Engineer: The target is a bacterial plasmid maintenance system killer protein, and the binder is a nanobody.

Target sequence: MTNFSVTLYVIRKGEEQELDKKYRDKRTEAFANGEFVSNFQGFSRQAEKRLEILEAATSKEILMMLPSNHFEALGGDRKSQYSIRINKQWRICFEWPDEEPKPFNIEITDYH

Starting nanobody: EVQLVESGGGLVQPGRSLTLSCAASGFTLNVMAMGWYRQAPGKQRELVAAIDSQGFIIADSVKGRFTISRDNAKNSIYLQMNSLRPEDTALYYCARLVKLRSGPYGYVWGQGTQVTVSS

This is the structural model for those sequences.
């Protein structure tokens, strides 16, 4: 196989990794940076705590050990995603491949 | 520094029960959860049961047969194992999930207690 195929893979992978790695959307990113997000006002304390837990975890196993997380592997359109619960209505969804040291595409979302 | 000491393991026949105990001593970091893991030879360690201030979970493979409880006065947790099966044979570890200083979460592990289920 020529070097041509390896070059194309590396360029595509690098671009994908740089563009949207940590947070899935702008409101989750703003909230994580300490900014006010009106959609989260009613549960902001709970969301801060749960996000802090996610960001302090060094593996999915840690998230699974905390019963209050209600850790779940998601299916359907969210295959390859996981969630932990903020409350009965809101969750933090994220991706975390086994080889990655941290989760990415983190999203606070209404998952009722 | 916290130390975890498991007890209650042993050799039992299928269908019998065992109670595992885990006592903790020493200085306590912020304890986020406590629980039991097990590891059979050649297999990956798996969570069996865990408990925190808000509730507990039991792994699907042992649901209906195992329960977890705690005694805060004795700084101890227990794993009640009923209707034991040969596939429950493993080294059982007590674990605490703690927050290390201002850093990430970490585990404190016991040395393990062997449970062997065979005729």
């Amino acid at each position: 196989m020529t070097n041509f195929s390896v070059t194309l893979y590396v360029i595509r992978k690098g671009e994908e990794q740089e563009l949207d790695k940590k947070y899935r959307d702008k409101r989750t990113e703003a909230f994580a940076n300490g900014e006010f997000v009106s959609n989260f006002q009613g549960f902001s304390r709970q969301a801060e705590k749960r996000l802090e837990i996610l960001e302090a975890a060094t593996s999915k196993e840690i998230l699974m050990m905390l019963p209050s997380n209600h850790f779940e592997a998601l299916g359907g359109d969210r295959k390859s995603q996981y969630s932990i619960r903020i409350n009965k209505q809101w969750r933090i969804c994220f991706e975390w491949p086994d080889e990655e040291p941290k989760p990415f595409n983190i999203e606070i979302t209404d998952y009722h | 520094e916290v130390q975890l000491v498991e007890s209650g393991g042993g050799l039992v026949q299928p269908g019998r029960s065992l109670t595992l105990s885990c006592a903790a001593s020493g200085f306590t970091l912020n304890v986020m959860a406590m629980g039991w893991y097990r590891q059979a030879p050649g297999k990956q360690r798996e969570l069996v049961a865990a408990i925190d201030s808000q509730g507990f979970i039991i792994a699907d493979s042992v649901k209906g047969r195992f329960t977890i409880s705690r005694d805060n006065a004795k700084n101890s947790i227990y794993l009640q194992m009923n209707s034991l099966r040969p596939e429950d044979t493993a080294l059982y570890y007590c674990a605490r999930l703690v927050k290390l200083r201002s850093g990430p979460y970490g585990y404190v592990w016991g040395q393990g207690t062997q449970v062997t289920v065979s005729s």

What is the site like?

Analyst: It is a mostly helical stretch of the target, from K49 to S68, mixing hydrophobic and polar side chains. Numbering is sequential along each chain. All structures, and all gains or losses in binding, are computed rather than measured.

Engineer: Do the nanobody mutations A95R and Y107I leave its predicted affinity intact?

Analyst: No, predicted affinity drops sharply. In CDR3, Y107 lies against target E61, I62 and M65 and hydrogen-bonds to the backbone of the first two, while A95 grazes M65. The variant cannot be placed reliably, and neither mutation can be blamed alone.

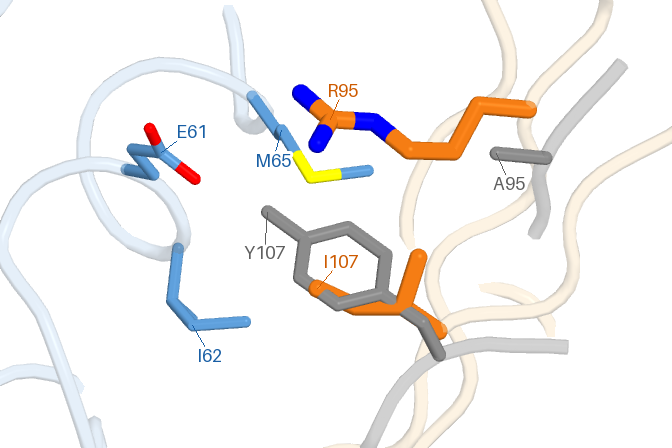
A95R and Y107I near target E61, I62 and M65, with old side chains gray, new ones orange and target residues blue. Each close-up shows one of several predicted models, with close polar atoms joined by dashes; the text goes by what most predictions agree on, which may be fewer bonds.

Engineer: Is a Q54L and Y107K variant predicted to bind weaker than the parent sequence, our best so far, or stronger?

Analyst: Weaker, most likely, and its modelled position is uncertain. Binder Q54 normally meets target S68. A charged lysine may suit target I62 and M65 poorly, though Q54L could contribute.

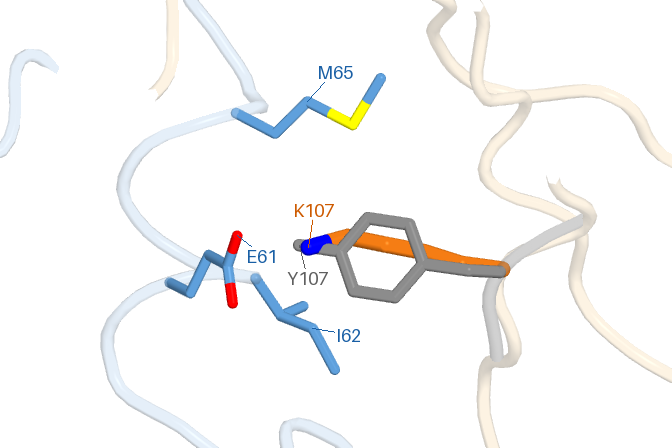
Y107K overlaid on the parent's pose, beside target E61, I62 and M65.

Engineer: Suppose M34L and D52I are introduced. What happens to binding?

Analyst: It is expected to weaken greatly, with no dependable pose. Binder M34 only brushes target M65, but D52 hydrogen-bonds to the side chain and backbone of target S68. An isoleucine side chain cannot do that, which may explain the loss.

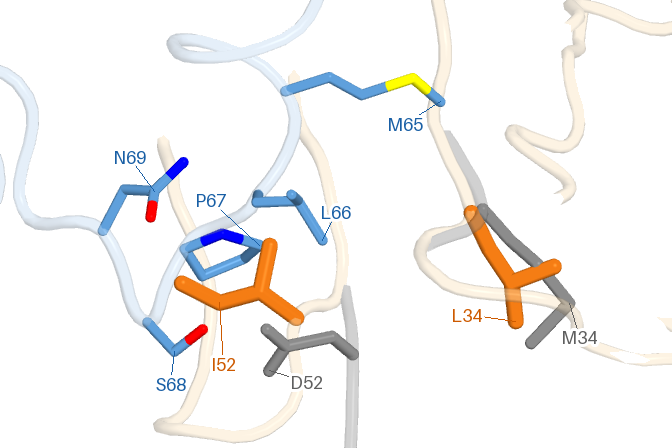
M34L and D52I overlaid on the parent's pose, beside target M65 through N69.

Engineer: Say whether I57Y with Y107F raises computed binding.

Analyst: It does in the prediction, and both enter the parent sequence. Binder Y57 rests on target P67, as isoleucine does. F107 keeps the packing against target E61, I62 and M65 without the hydrogen bonds, suggesting that the hydroxyl is dispensable. The contacts don't explain the gain itself.

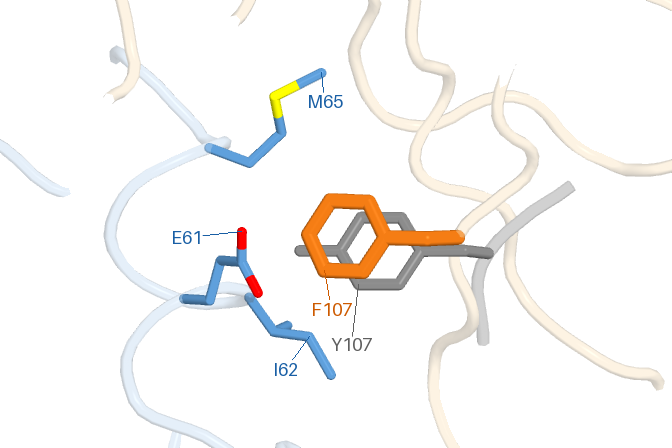
Y107F beside target E61, I62 and M65.

Engineer: True or false: L97Y would outperform the parent sequence.

Analyst: True, it is predicted to bind better, and it is carried forward. Both side chains touch target I62, M65 and L66, but the ring may cover that hydrophobic patch more fully. Target E61 trades contact with binder Y37 and F107 for packing and a backbone hydrogen bond with framework L47, while binder Y57 reaches target M64.

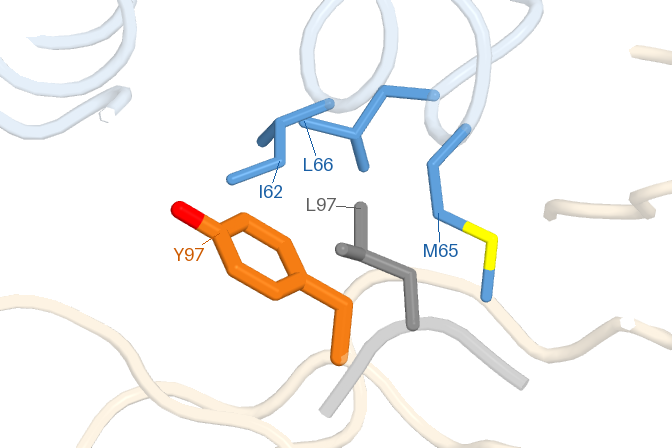
L97Y beside target I62, M65 and L66.

Engineer: True or false: Y97A is expected to bind less tightly than this parent.

Analyst: True, modelled binding falls, so Y97 stays. Alanine keeps target I62 but loses M65 and L66, and binder L47 leaves target E61 and M64. New contacts, including a salt bridge from binder R45 to target E61, apparently cannot compensate.

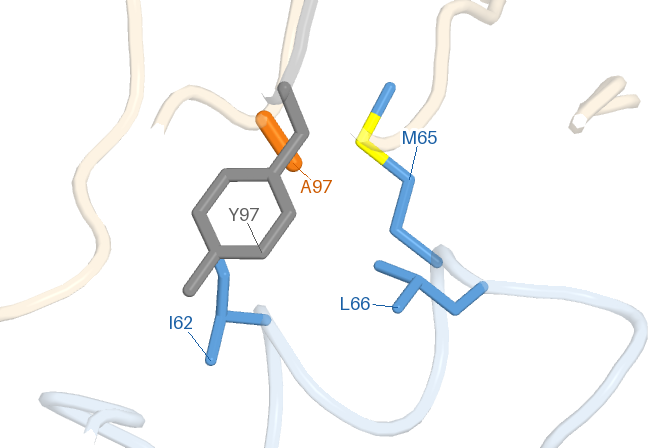
Y97A beside target I62, M65 and L66.

Engineer: Does modelled affinity survive D52S with Y57I?

Analyst: No, it is expected to fall steeply, and no clear pose emerges. Serine may be too short to reproduce aspartate's bonds to target S68, and the ring lying across target M64 and P67 goes too.

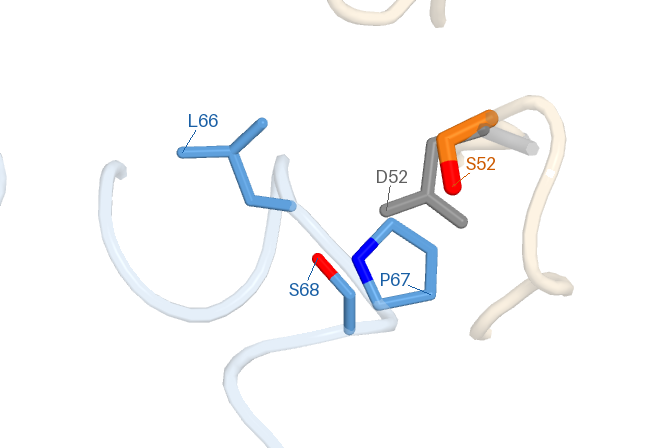
D52S overlaid on the parent's pose, beside target L66, P67 and S68.

Engineer: Would Y105L be expected to bind weaker or stronger?

Analyst: Much weaker, by the prediction. Binder Y105 sits against target E52, I53 and A56 and hydrogen-bonds to E52. The variant's placement is unresolved, but leucine has neither the ring nor the hydroxyl that this partly polar helix face seems to favor.

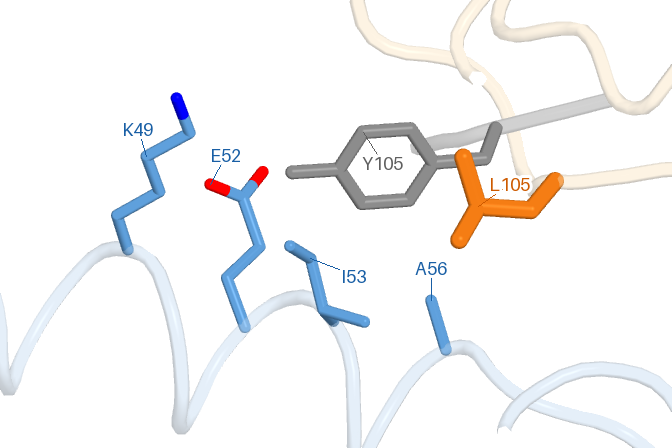
Y105L beside target K49, E52, I53 and A56.

Engineer: Suppose this round introduces Q54R alone. What happens?

Analyst: Predicted binding weakens a great deal. Glutamine fits against target S68, where a longer, positive arginine may be hard to accommodate. Without a trustworthy pose, that remains an inference.

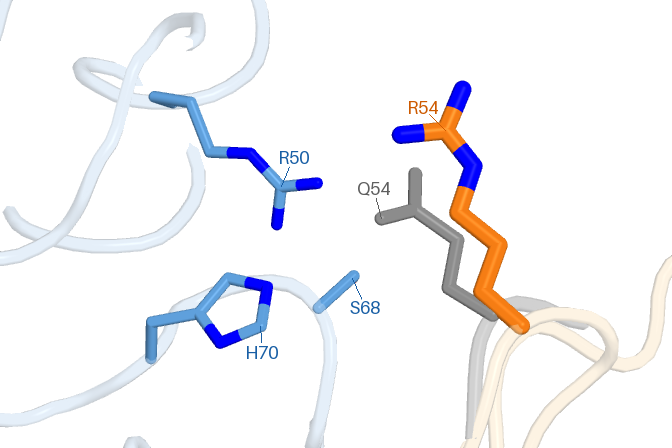
Q54R overlaid on the parent's pose, beside target R50, S68 and H70.

Engineer: Say whether G35W raises modelled binding.

Analyst: It doesn't; it lowers predicted binding severely, leaving no convincing complex. Binder G35 just skims target M65. Glycine has no side chain, so there may simply be no room for tryptophan.

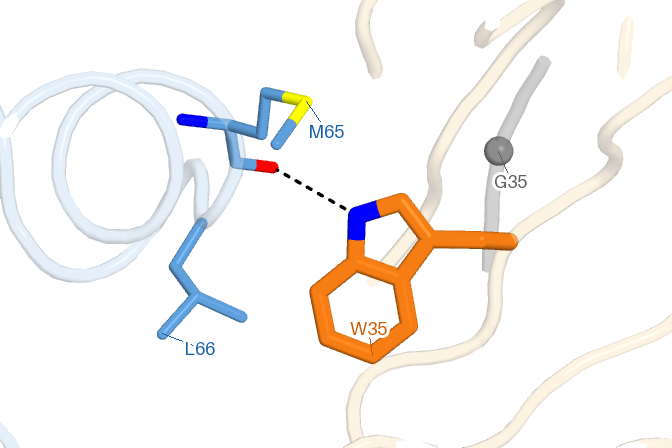
G35W beside target M65 and L66.

Engineer: True or false: A33V with F56L would beat the parent sequence.

Analyst: False, it is predicted to underperform badly and cannot be positioned with confidence. Binder A33 nestles against target M65 and L66, whereas F56 hardly reaches target P67. Branched valine might crowd the interface, or losing phenylalanine might unsettle CDR2.

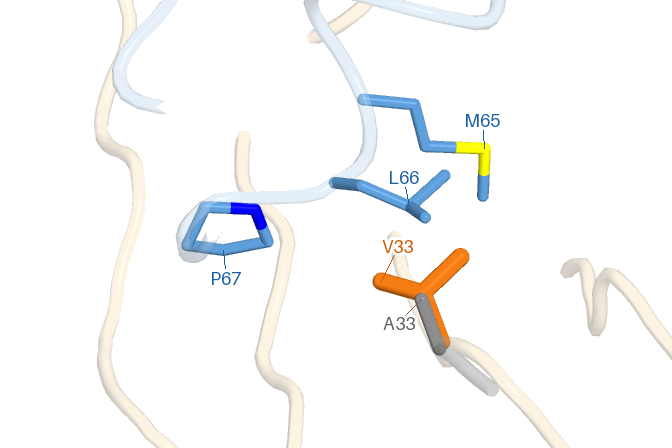
A33V beside target M65, L66 and P67.

Engineer: True or false: M32V with K99R is predicted to bind less tightly.

Analyst: True, far less tightly in the prediction. Binder V32 packs against target L66, which methionine only grazes, and R99 preserves lysine's salt bridge to target E52. However, binder L47 loses target E61, and binder Y97 loses target M65. The cost may lie in those indirect changes.

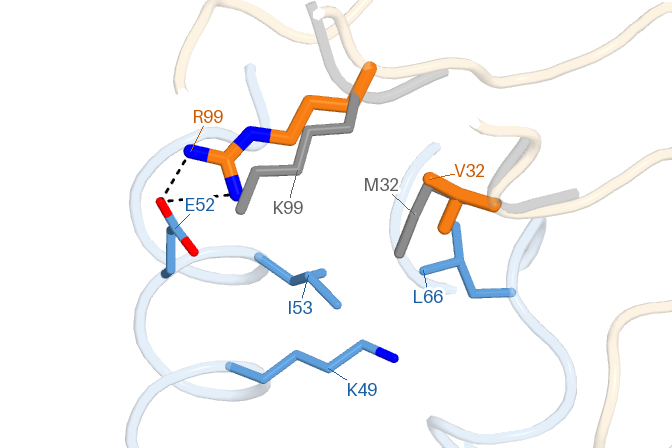
M32V and K99R beside target K49, E52, I53 and L66.

Engineer: Do D52S and G55A leave predicted affinity intact?

Analyst: No, computed affinity plunges, and the pose is uncertain. The aspartate that bonds to target S68 is removed again. Binder G55 has little contact with target P67, although alanine there could restrict the loop's shape.

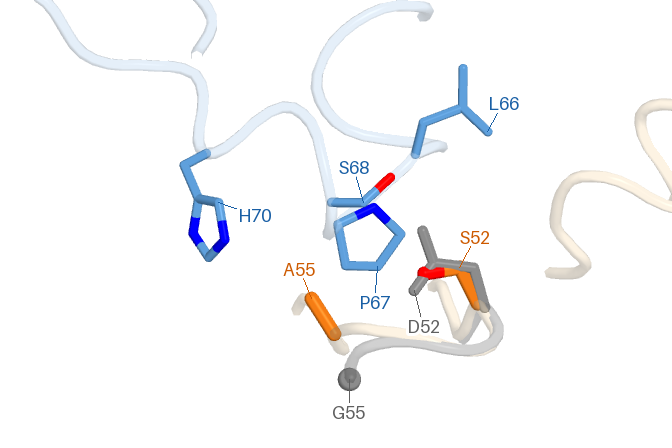
D52S and G55A overlaid on the parent's pose, beside target L66, P67, S68 and H70.

Engineer: Is D52S paired with Q54R predicted to bind weaker or stronger?

Analyst: Far weaker in the prediction, with no reliable placement. Both original residues contact target S68. Q54R is damaging by itself, so this round says little about serine.

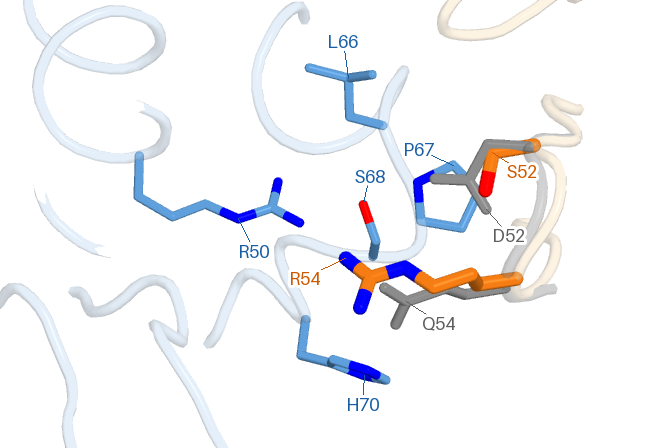
D52S and Q54R overlaid on the parent's pose, beside target R50, P67, S68 and H70.

Engineer: Suppose A33S and I51V go in. What happens to binding?

Analyst: It is expected to improve, and both join the parent sequence. Alanine packs against target M65 and L66; serine keeps L66 and hydrogen-bonds to the backbone of M65. Binder position 51 scarcely meets target P67 either way. The new bond is a plausible cause, but the mutations are not tested separately.

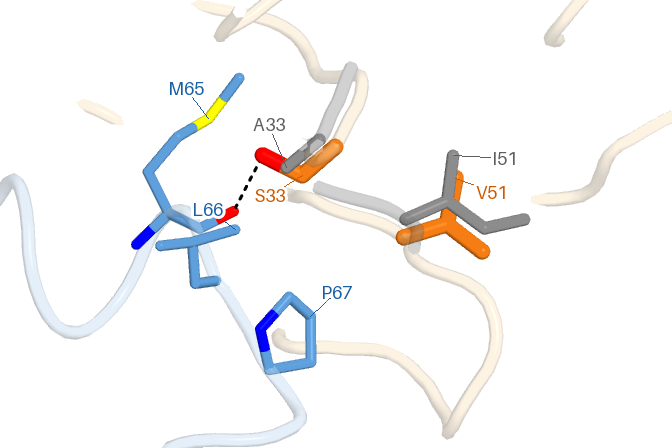
A33S and I51V beside target M65, L66 and P67.

Engineer: Say whether Y105W raises computed binding.

Analyst: It doesn't; predicted binding is much lower. Tryptophan keeps target I53 and A56 and adds L66, but gives up the packing and hydrogen bond with E52. Binder Y57 also loses target P67, and binder F107 loses target M65. An aromatic ring alone seems insufficient.

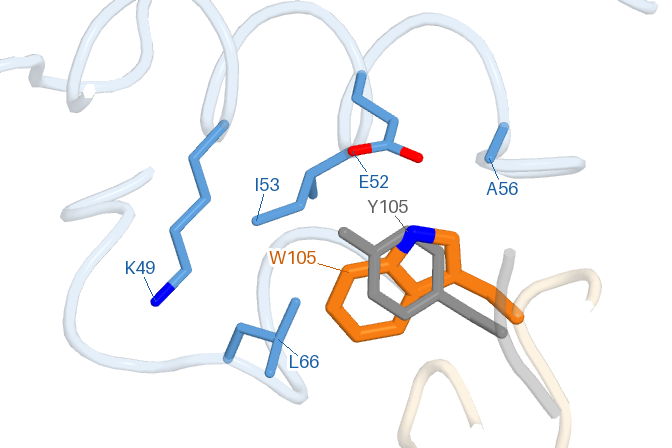
Y105W beside target E52, I53, A56 and L66.

Engineer: True or false: A50Y with Y105M would outperform the parent sequence.

Analyst: False, it is expected to fall far short, with no credible pose. Binder A50 tucks against target M65 and P67, where tyrosine may be too bulky, and methionine lacks the hydroxyl for bonding to target E52.

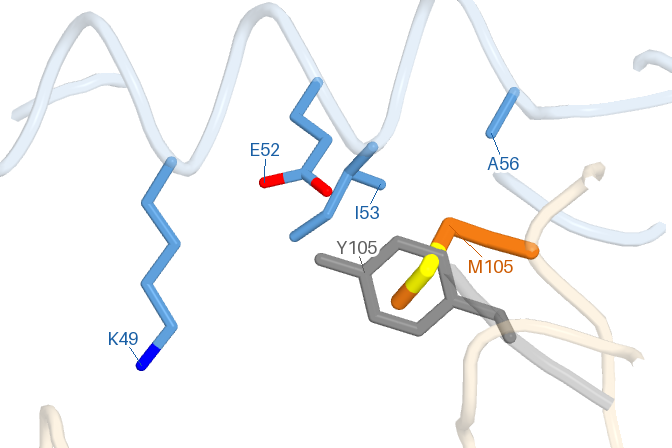
Y105M beside target K49, E52, I53 and A56.

Engineer: Which design is best overall?

Analyst: The one carrying A33S, I51V, I57Y, L97Y and Y107F. It is predicted to bind far better than the start, with a confidently modelled interface.

Its sequence: EVQLVESGGGLVQPGRSLTLSCAASGFTLNVMSMGWYRQAPGKQRELVAAVDSQGFYIADSVKGRFTISRDNAKNSIYLQMNSLRPEDTALYYCARYVKLRSGPYGFVWGQGTQVTVSS

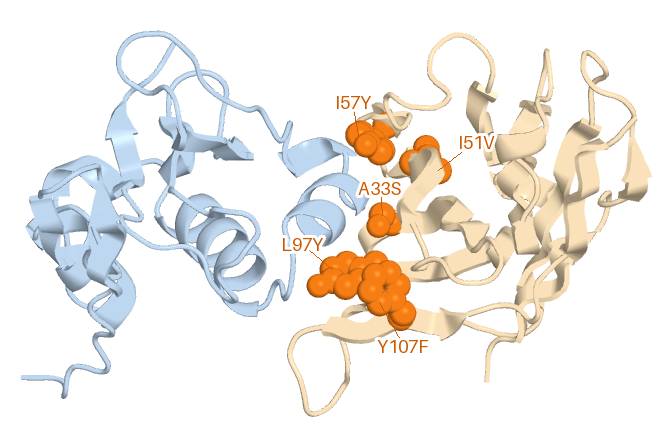
The final complex, with the target pale blue, the binder pale orange and side chains that differ from the start as orange spheres.

Engineer: What does this target want from a binder?

Analyst: The predictions favor aromatic cover over its hydrophobic patch: binder Y97 on target I62, M65 and L66, F107 on I62 and M65, and Y57 on M64 and P67. Around that, they favor well-matched polar groups: binder D52 for target S68, S33 for the M65 backbone, and Y105 and K99 for E52. Binder L47 adds contact with target E61.

They disfavor shrinking binder position 97, replacing Y105 with leucine or tryptophan, and placing tryptophan at 35 or arginine at 54. They also favor keeping D52, a ring at 107 and small side chains at 33 and 50, though that evidence comes only from paired mutations.